# Mutating an antibody Fv against molybdopterin converting factor

The target is molybdopterin converting factor from Prolixibacteraceae: MNRKIVCFAGLKKFFGDETSVEVAPEESYANLLEKLGELNPEAKEVLTSCRIAVNEKFVPLDETIKDQTTLFLIPPSSGG

The starting binder is an antibody Fv with a heavy and a light chain: VH: QITLKESGPTLVKPTQTLTLTCTVSGFSVADSNVHWIRQPPGKALEWLGVIYGGGEKIYNAAFMSRLTITKDNSKNQVVLTMNNMDPVDTATYYCAREEGIGFGLGYWGQGTLVTVSS VL: DIQMTQSPSSLSASVGDRVTITCKASQDIYNDLAWYQQKPGKAPKLLIYDASKRQTGVPDRFSGSGYGTDFTFTISSLQPEDIATYFCQQILSLRRTFGQGTKLEIK

Predicted complex (target, then binder):
């Protein structure tokens, strides 16, 4: 099943406003980030610092993806 | 040097709209997440909302009906607008920059006291 | 919303004392917790992020611990300049919430 990912801030230049990835039943949010890095290797560095939010709450990256809701991909605030 | 500074009126009448501007230096609002927080005199900090570098916004549910956060990347400014002000909205208003690591609020403006009274 | 409850609401201690403040979350927030110091008349200052990690430039006497719902902030040896109100903040929800604050006074 494909999972819809809304990309925040500078992530839009790597993946657009939204993207999707196919997720297997036992995959974690960390696995999802790895798949995104494979889709666009130029994003690999920023992805190491990103967090994922579901229903407006961050999720632990080692947790298995459990629901079908939209995922927010949120990069850190960059310093000046 | 990273700095944030809140500016705007210090006295507002009930029912009026408050507009505060956060002017930043040493970083770009296009690449940073900026929060608004208020503190009524002698009371706790109250988080109001955030605008992300890409323009995405999340608001405190209690204020969503009358709160708007916008930004102007070319002026390096973030703007808070709060409609229908009431005396209970009297507070010091802060803008703050979110840190990249840990997502804490690492840089704060000095704050501006807004008094709402007839 | 995730509620954050601090204890105590205020305390008084002597220079050199070990001071402990607690913060309890209404639900599991893992380690998504920050601690702030606010001196009278000043903006808050971030001291601790990720529940236990010290922000750059923060003295070693300040520390934090906890995971899940119960968090502790400690000053190992109280100094006169530590007179402040201390706040915790949960970061797990994008709609952040602060604790009500703990006012620390020196005897």
């Amino acid at each position: 099943m494909n999972r819809k990912i809304v990309c925040f801030a500078g992530l839009k230049k790597f993946f657009g406003d939204e993207t999707s990835v196919e997720v297997a039943p036992e995959e974690s949010y960390a696995n999802l980030l790895e798949k995104l890095g494979e889709l666009n290797p130029e994003a690999k560095e920023v992805l190491t610092s990103c967090r994922i939010a579901v229903n407006e709450k961050f999720v632990p990256l080692d947790e298995t993806i459990k629901d079908q809701t939209t995922l927010f991909l949120i990069p850190p605030s960059s310093g000046g | 040097q990273i700095t944030l500074k809140e500016s705007g009126p210090t006295l507002v009448k009930p029912t009026q709209t408050l507009t505060l501007t956060c002017t930043v230096s040493g970083f770009s609002v296009a690449d940073s997440n900026v929060h608004w927080i208020r503190q009524p005199p002698g009371k706790a900090l109250e988080w109001l909302g955030v605008i992300y570098g890409g323009g995405e916004k999340i608001y405190n549910a209690a204020f969503m009906s009358r709160l708007t956060i916008t930004k102007d990347n070319s002026k390096n400014q973030v703007v808070l607008t709060m409609n229908n002000m009431d005396p209970v909205d009297t507070a010091t208003y802060y803008c703050a920059r979110e840190e990249g690591i840990g997502f804490g609020l690492g840089y704060w403006g000095q704050g501006t006291l807004v008094t709402v009274s007839s | 919303d995730i509620q954050m409850t601090q204890s105590p609401s205020s305390l008084s201690a002597s220079v050199g004392d070990r001071v402990t403040i607690t913060c309890k979350a209404s639900q599991d927030i893992y380690n998504d917790l920050a601690w702030y110091q606010q001196k009278p008349g000043k903006a808050p200052k971030l001291l601790i992020y990720d529940a236990s990690k010290r922000q750059t430039g923060v003295p070693d006497r300040f520390s934090g611990s906890g995971y899940g719902t119960d968090f502790t902030f400690t000053i190992s040896s109280l100094q006169p300049e530590d007179i402040a109100t201390y706040f915790c903040q949960q970061i797990l929800s994008l709609r952040r919430t602060f604790g009500q604050g703990t006012k620390l006074e020196i005897k």

Numbering is sequential along each chain and follows no antibody scheme. Residues called heavy or light belong to the binder.

The site spans strands carrying target Phe8, Arg51, Ala53 and Ile74, a loop containing Glu56, Lys57 and Phe58, and the tail from Pro75 to Gly80. The light chain mainly meets the loop and the nearby strands. The heavy chain hydrogen-bonds to the tail and also reaches target Phe8, Ala9 and the helix residue Lys12.

Every structure and outcome here comes from computational prediction, and none is measured. Each step makes one mutation in the running best, initially the starting binder, and is compared with it.

## Heavy Glu56→Asp

What happens when this CDR-H2 acid is shortened by one carbon? Heavy Glu56→Asp ranks about the same, and the running best stays as it is.

Both acids lie against target Phe8 and form a salt bridge with Lys12. Only glutamate also hydrogen-bonds to the backbone of target Ala9, so that bond appears dispensable.

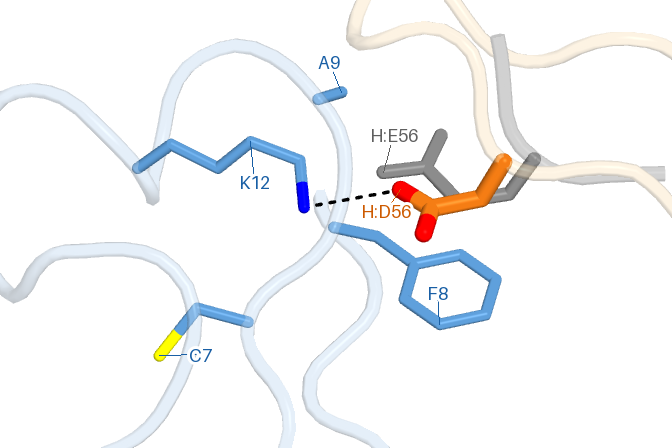
Heavy Glu56→Asp is shown with the old side chain in gray, the new one in orange, and target Phe8, Ala9 and Lys12 in blue. In every panel, a dashed line is a polar contact in that particular model; the text goes by what most predictions agree on, which may be fewer bonds.

## Light Ser93→Arg

How does a long, positive side chain fare in CDR-L3? Light Ser93→Arg ranks far lower and is dropped.

Serine only grazes target Glu56 and Lys57. Arginine packs against Lys57, as light Leu92 now does, but light Gln27 loses its hydrogen bond to that lysine and heavy Asn33 loses its packing with target Ser77. Placing one positive charge against another may cost more than the added contact returns.

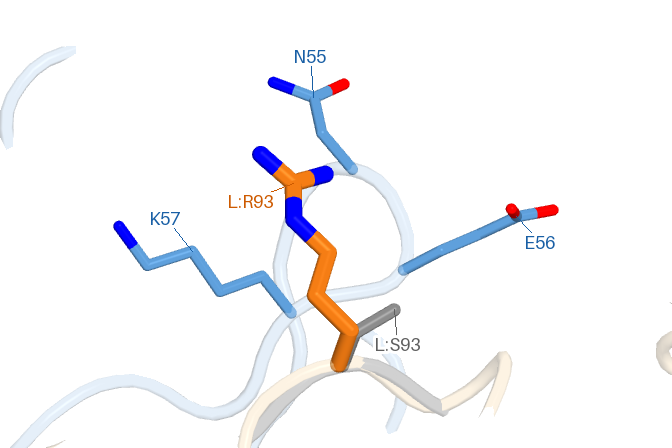
Light Ser93→Arg appears beside target Asn55, Glu56 and Lys57.

## Heavy Gly100→Ala

Does adding a methyl group in CDR-H3 matter? With heavy Gly100→Ala, the design ranks higher and becomes the running best.

The contacts do not explain the gain. Both residues merely brush target Pro76 and Ser77, while heavy Asp31 loses a hydrogen bond to target Ser78 and heavy Asn33 stops packing against Ser77. Alanine allows fewer backbone conformations than glycine, so it may steady the loop.

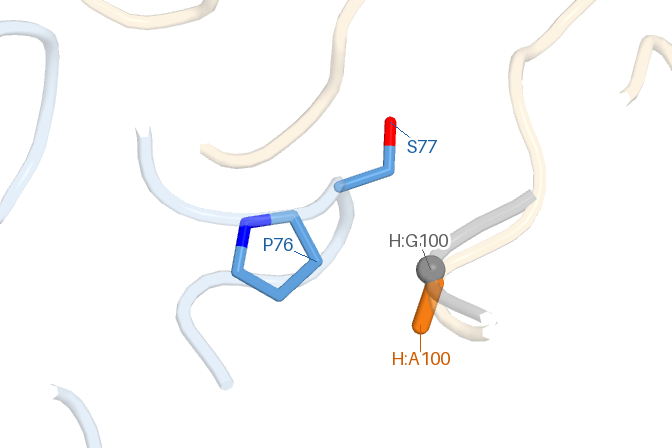
Heavy Gly100→Ala is drawn with target Pro76 and Ser77.

## Light Leu94→Ile

Can an isomer stand in for this CDR-L3 leucine? Light Leu94→Ile ranks much lower, so leucine stays.

Both residues make a backbone-to-backbone hydrogen bond with target Glu56 and pack against Glu56 and Phe58. Isoleucine, however, misses target Ile74, and heavy Phe103 comes away from target Phe58. Branching closer to the backbone probably gives the wrong shape for this hydrophobic patch.

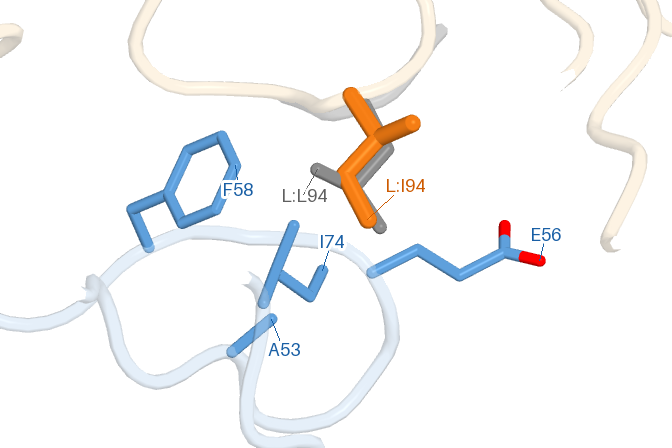
Light Leu94→Ile is shown among target Ala53, Glu56, Phe58 and Ile74.

## Heavy Gly54→Trp

What does a large aromatic side chain do in place of a CDR-H2 glycine? The heavy Gly54→Trp variant ranks far lower and is set aside.

Glycine has only fleeting contact with target Ala9 and Lys12, whereas tryptophan covers Phe8, Ala9, Ile74 and Pro75. In exchange, heavy Tyr52 loses its packing against target Phe8 and Ile74, and heavy Glu56 loses its bond to the Ala9 backbone. The new ring seems to displace a tyrosine that suits this surface better.

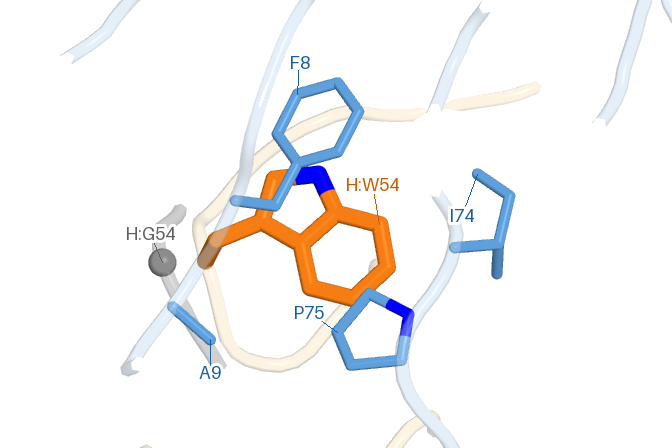
Heavy Gly54→Trp appears with target Phe8, Ala9, Ile74 and Pro75.

## Heavy Glu56→Val

What if the CDR-H2 acid becomes hydrophobic? Heavy Glu56→Val puts the design much lower in the ranking, and glutamate is retained.

Valine still rests against target Phe8 but makes neither the Ala9 hydrogen bond nor the Lys12 salt bridge. Aspartate also lacks that hydrogen bond and holds its rank, which points to the charge pair as the important interaction.

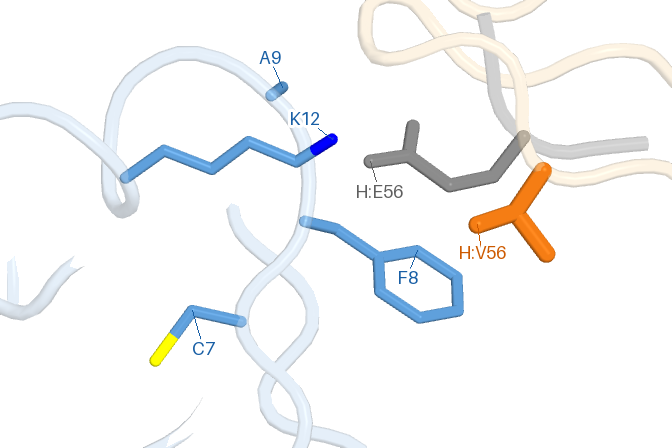
Heavy Glu56→Val is drawn beside target Phe8, Ala9 and Lys12.

## Light Leu94→Glu

How does the design respond to an acid at this CDR-L3 position? Light Leu94→Glu ranks far lower and is discarded.

Leucine sits against target Glu56, Phe58 and Ile74. The variant cannot be placed on the target with confidence, so its contacts are unknown. A plausible cause is the cost of burying a charge on a hydrophobic patch next to another acid.

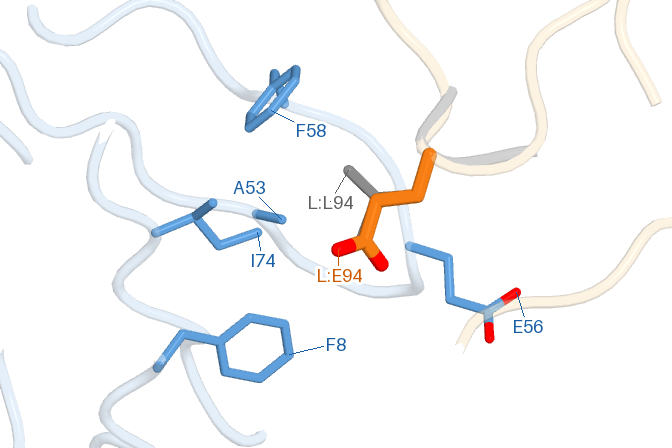
Light Leu94→Glu is laid onto the earlier design's pose, with target Phe8, Ala53, Glu56, Phe58 and Ile74.

## Heavy Asn33→Leu

What follows from trading a CDR-H1 amide for a nonpolar group of similar size? With heavy Asn33→Leu, the design ranks much lower, leaving the running best unchanged.

Asparagine's backbone hydrogen-bonds to target Ser77. Leucine instead bonds through its backbone to Ser78 and packs there, and the binder shifts. Hydrophobic contacts appear elsewhere, but heavy Asp31 and Glu98 lose backbone bonds to the tail, and heavy Tyr52 leaves target Ile74. A polar side chain here may help keep the tail aligned.

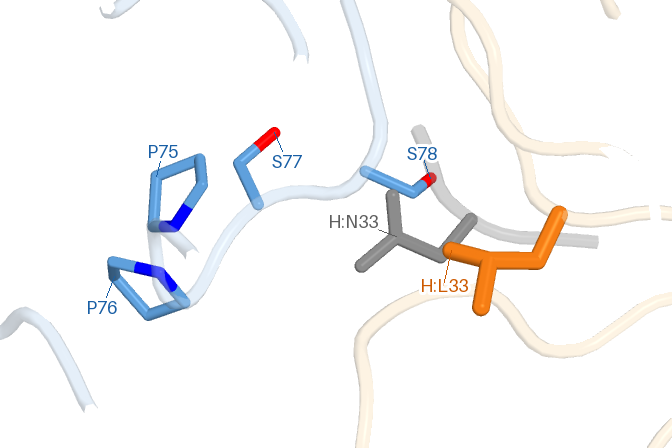
Heavy Asn33→Leu is shown along target Pro75, Pro76, Ser77 and Ser78.

## Heavy Glu98→His

How does an imidazole ring compare with this CDR-H3 acid? Heavy Glu98→His ranks lower and is not kept.

The backbone hydrogen bond to target Ser77 survives, histidine adds packing there, and heavy Phe103 gains contact with target Pro75. Heavy Asn33, though, loses its own backbone bond to Ser77, which may outweigh the extra packing.

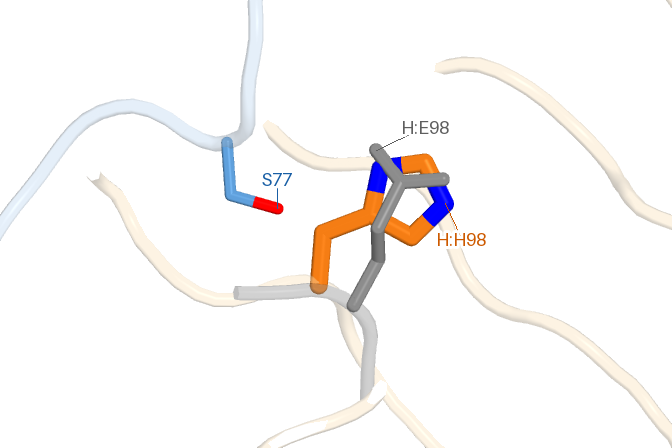
Heavy Glu98→His appears next to target Ser77.

## Heavy Phe103→Gly

What is the effect of removing an aromatic side chain from CDR-H3? Heavy Phe103→Gly ranks higher and joins heavy Ala100 in the running best.

Phenylalanine lies against target Arg51, Phe58 and Pro76, while glycine makes no lasting contact. New packing appears along the tail instead: heavy Asn33 and Glu98 meet target Ser77, and heavy Arg97 meets target Gly79. Losing the ring may let the heavy chain settle closer to the tail, a reminder that a side chain can touch the target without helping.

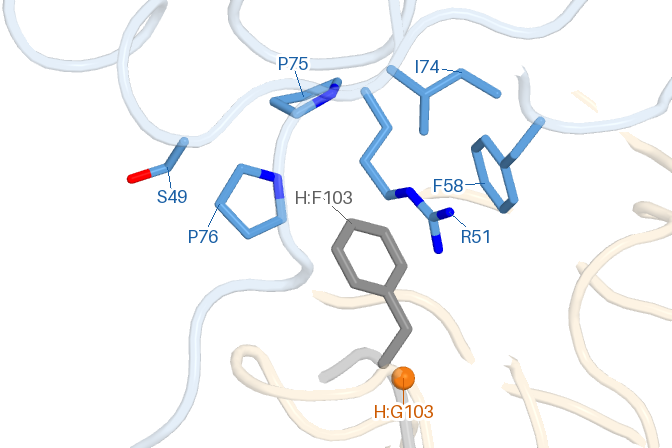
Heavy Phe103→Gly is drawn with target Arg51, Phe58 and Pro76.

## Heavy Ser32→Asp

Does a negative charge suit this CDR-H1 position? The heavy Ser32→Asp variant ranks lower, so serine remains.

In the running best, serine only skims target Ser77 and Ser78. Aspartate hydrogen-bonds to both and to the backbone of Ser78 and Gly79, while heavy Asn33 loses its packing against Ser77. The tail offers no positive side chain, so these bonds may not repay the cost of stripping water from a carboxylate.

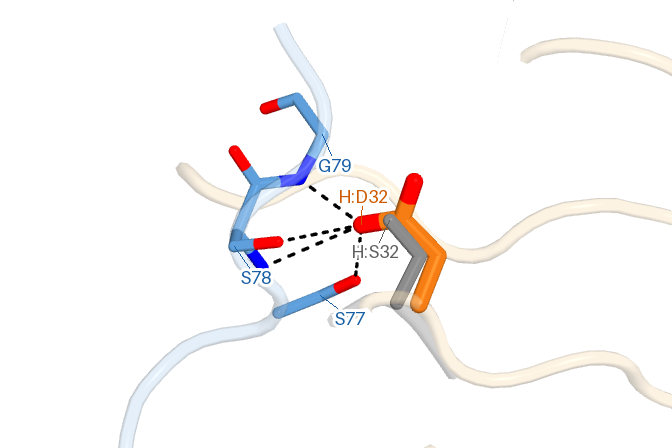
Heavy Ser32→Asp is shown beside target Ser77, Ser78 and Gly79.

## Heavy Ser32→Thr

What about keeping the hydroxyl and adding a methyl group? Heavy Ser32→Thr ranks roughly level with the running best and is not carried forward.

Threonine packs against target Gly79, where serine has only glancing contact with the tail. The position seems to accept a small, neutral side chain without rewarding the extra packing.

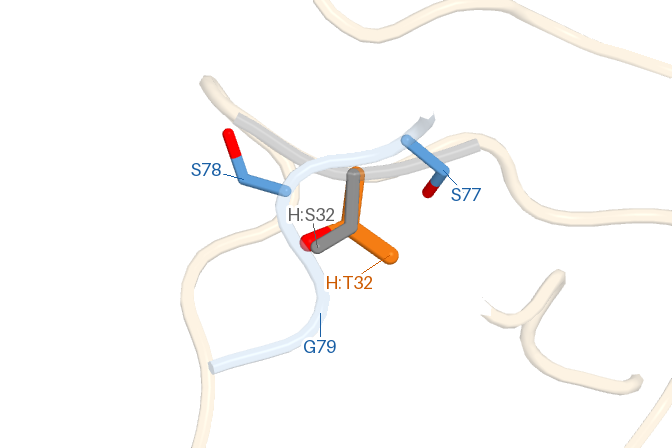
Heavy Ser32→Thr appears with target Ser77, Ser78 and Gly79.

## Heavy Asp31→Asn

Does the charge on this CDR-H1 residue count? Heavy Asp31→Asn leaves the ranking essentially unchanged, and aspartate stays.

Either residue makes the backbone-to-backbone hydrogen bond with target Ser78, although the variant loses the contact between heavy Arg97 and target Gly79. This position probably contributes mainly through its backbone.

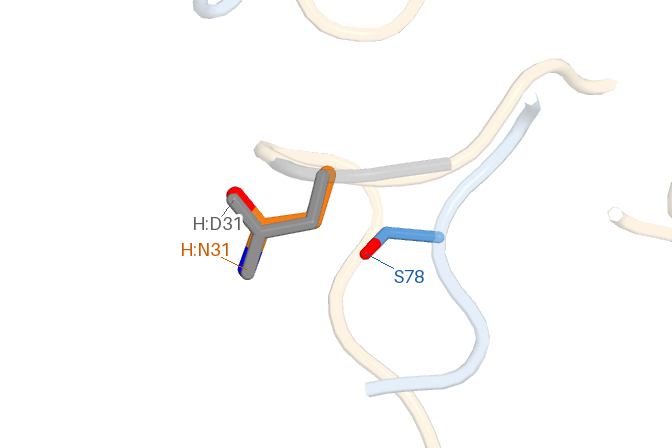
Heavy Asp31→Asn is drawn next to target Ser78.

## Light Arg95→Asn

How does a short amide fare in place of this CDR-L3 arginine? Light Arg95→Asn ranks far lower and is rejected.

Arginine forms a salt bridge with target Glu56, which asparagine hardly reaches. Heavy Asp31 regains a hydrogen bond to target Ser78, but that apparently cannot make up for the lost charge pair.

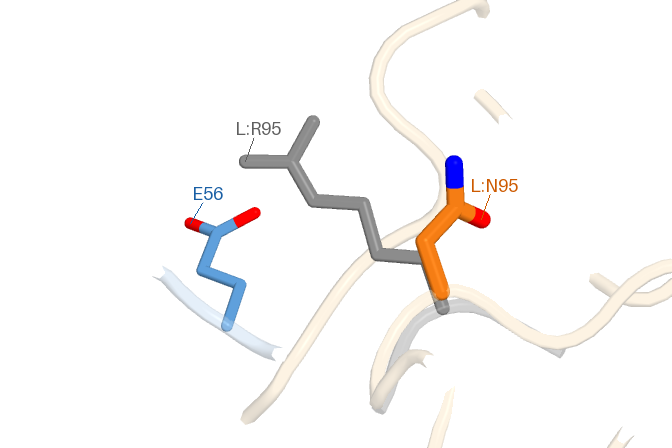
Light Arg95→Asn is shown with target Glu56.

## Heavy Asn33→His

What happens when the CDR-H1 amide becomes a polar ring? Heavy Asn33→His ranks higher and enters the running best.

Histidine keeps the backbone hydrogen bond and packing with target Ser77 and adds a hydrogen bond to the backbone of Pro75. Heavy Phe27 also replaces heavy Arg97 against target Gly79. Unlike leucine, histidine can hydrogen-bond through its side chain, which likely secures the tail at a further point.

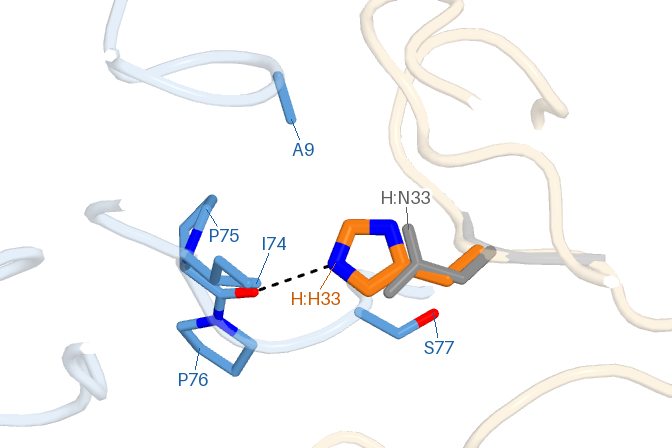
Heavy Asn33→His appears beside target Pro75, Pro76 and Ser77.

## Heavy Asn33→His, Gly100→Ala and Phe103→Gly together

The best design overall carries these three mutations: VH: QITLKESGPTLVKPTQTLTLTCTVSGFSVADSHVHWIRQPPGKALEWLGVIYGGGEKIYNAAFMSRLTITKDNSKNQVVLTMNNMDPVDTATYYCAREEAIGGGLGYWGQGTLVTVSS VL: DIQMTQSPSSLSASVGDRVTITCKASQDIYNDLAWYQQKPGKAPKLLIYDASKRQTGVPDRFSGSGYGTDFTFTISSLQPEDIATYFCQQILSLRRTFGQGTKLEIK

It ranks far higher than the start, and its interface is predicted with confidence. Whether it really binds is unknown.

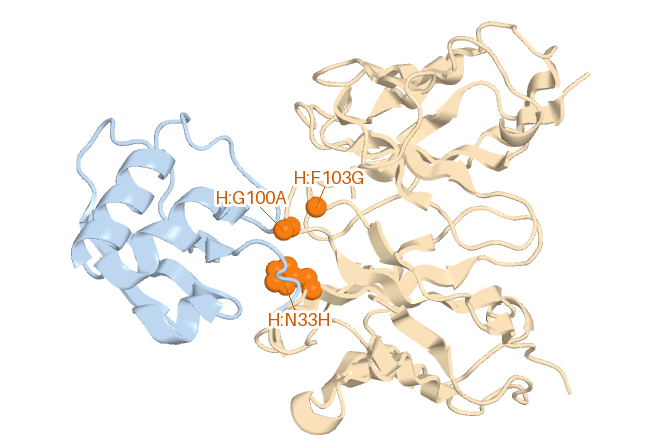
The whole final complex shows the target in pale blue, the binder in pale orange, and the side chains that differ from the start as orange spheres.

## What this target wants from a binder

On the light chain, the predictions favor leucine at position 94, which in the final design packs against target Ala53, Glu56, Phe58, Phe72 and Ile74, and arginine at 95 to pair with target Glu56. Around them, light Leu92 meets target Phe58, light Asp32 pairs with target Arg51, and light Gln27 bonds to target Lys57, though these three are not varied.

On the heavy chain, they favor an acid at position 56 for target Lys12, and room for heavy Tyr52 against target Phe8 and Ile74. The target's tail is held largely by backbone hydrogen bonds from heavy positions 31, 33 and 98. The preferred heavy residues nearby are histidine at 33, serine or threonine at 32, glutamate at 98, alanine at 100 and glycine at 103.

The predictions disfavor isoleucine or an acid at light 94, arginine at light 93, tryptophan at heavy 54, leucine at heavy 33, aspartate at heavy 32, histidine at heavy 98, and loss of the charge at heavy 56 or light 95. Across these steps, they favor preserving charge pairs, hydrophobic fit and the alignment of the tail over simply adding contact.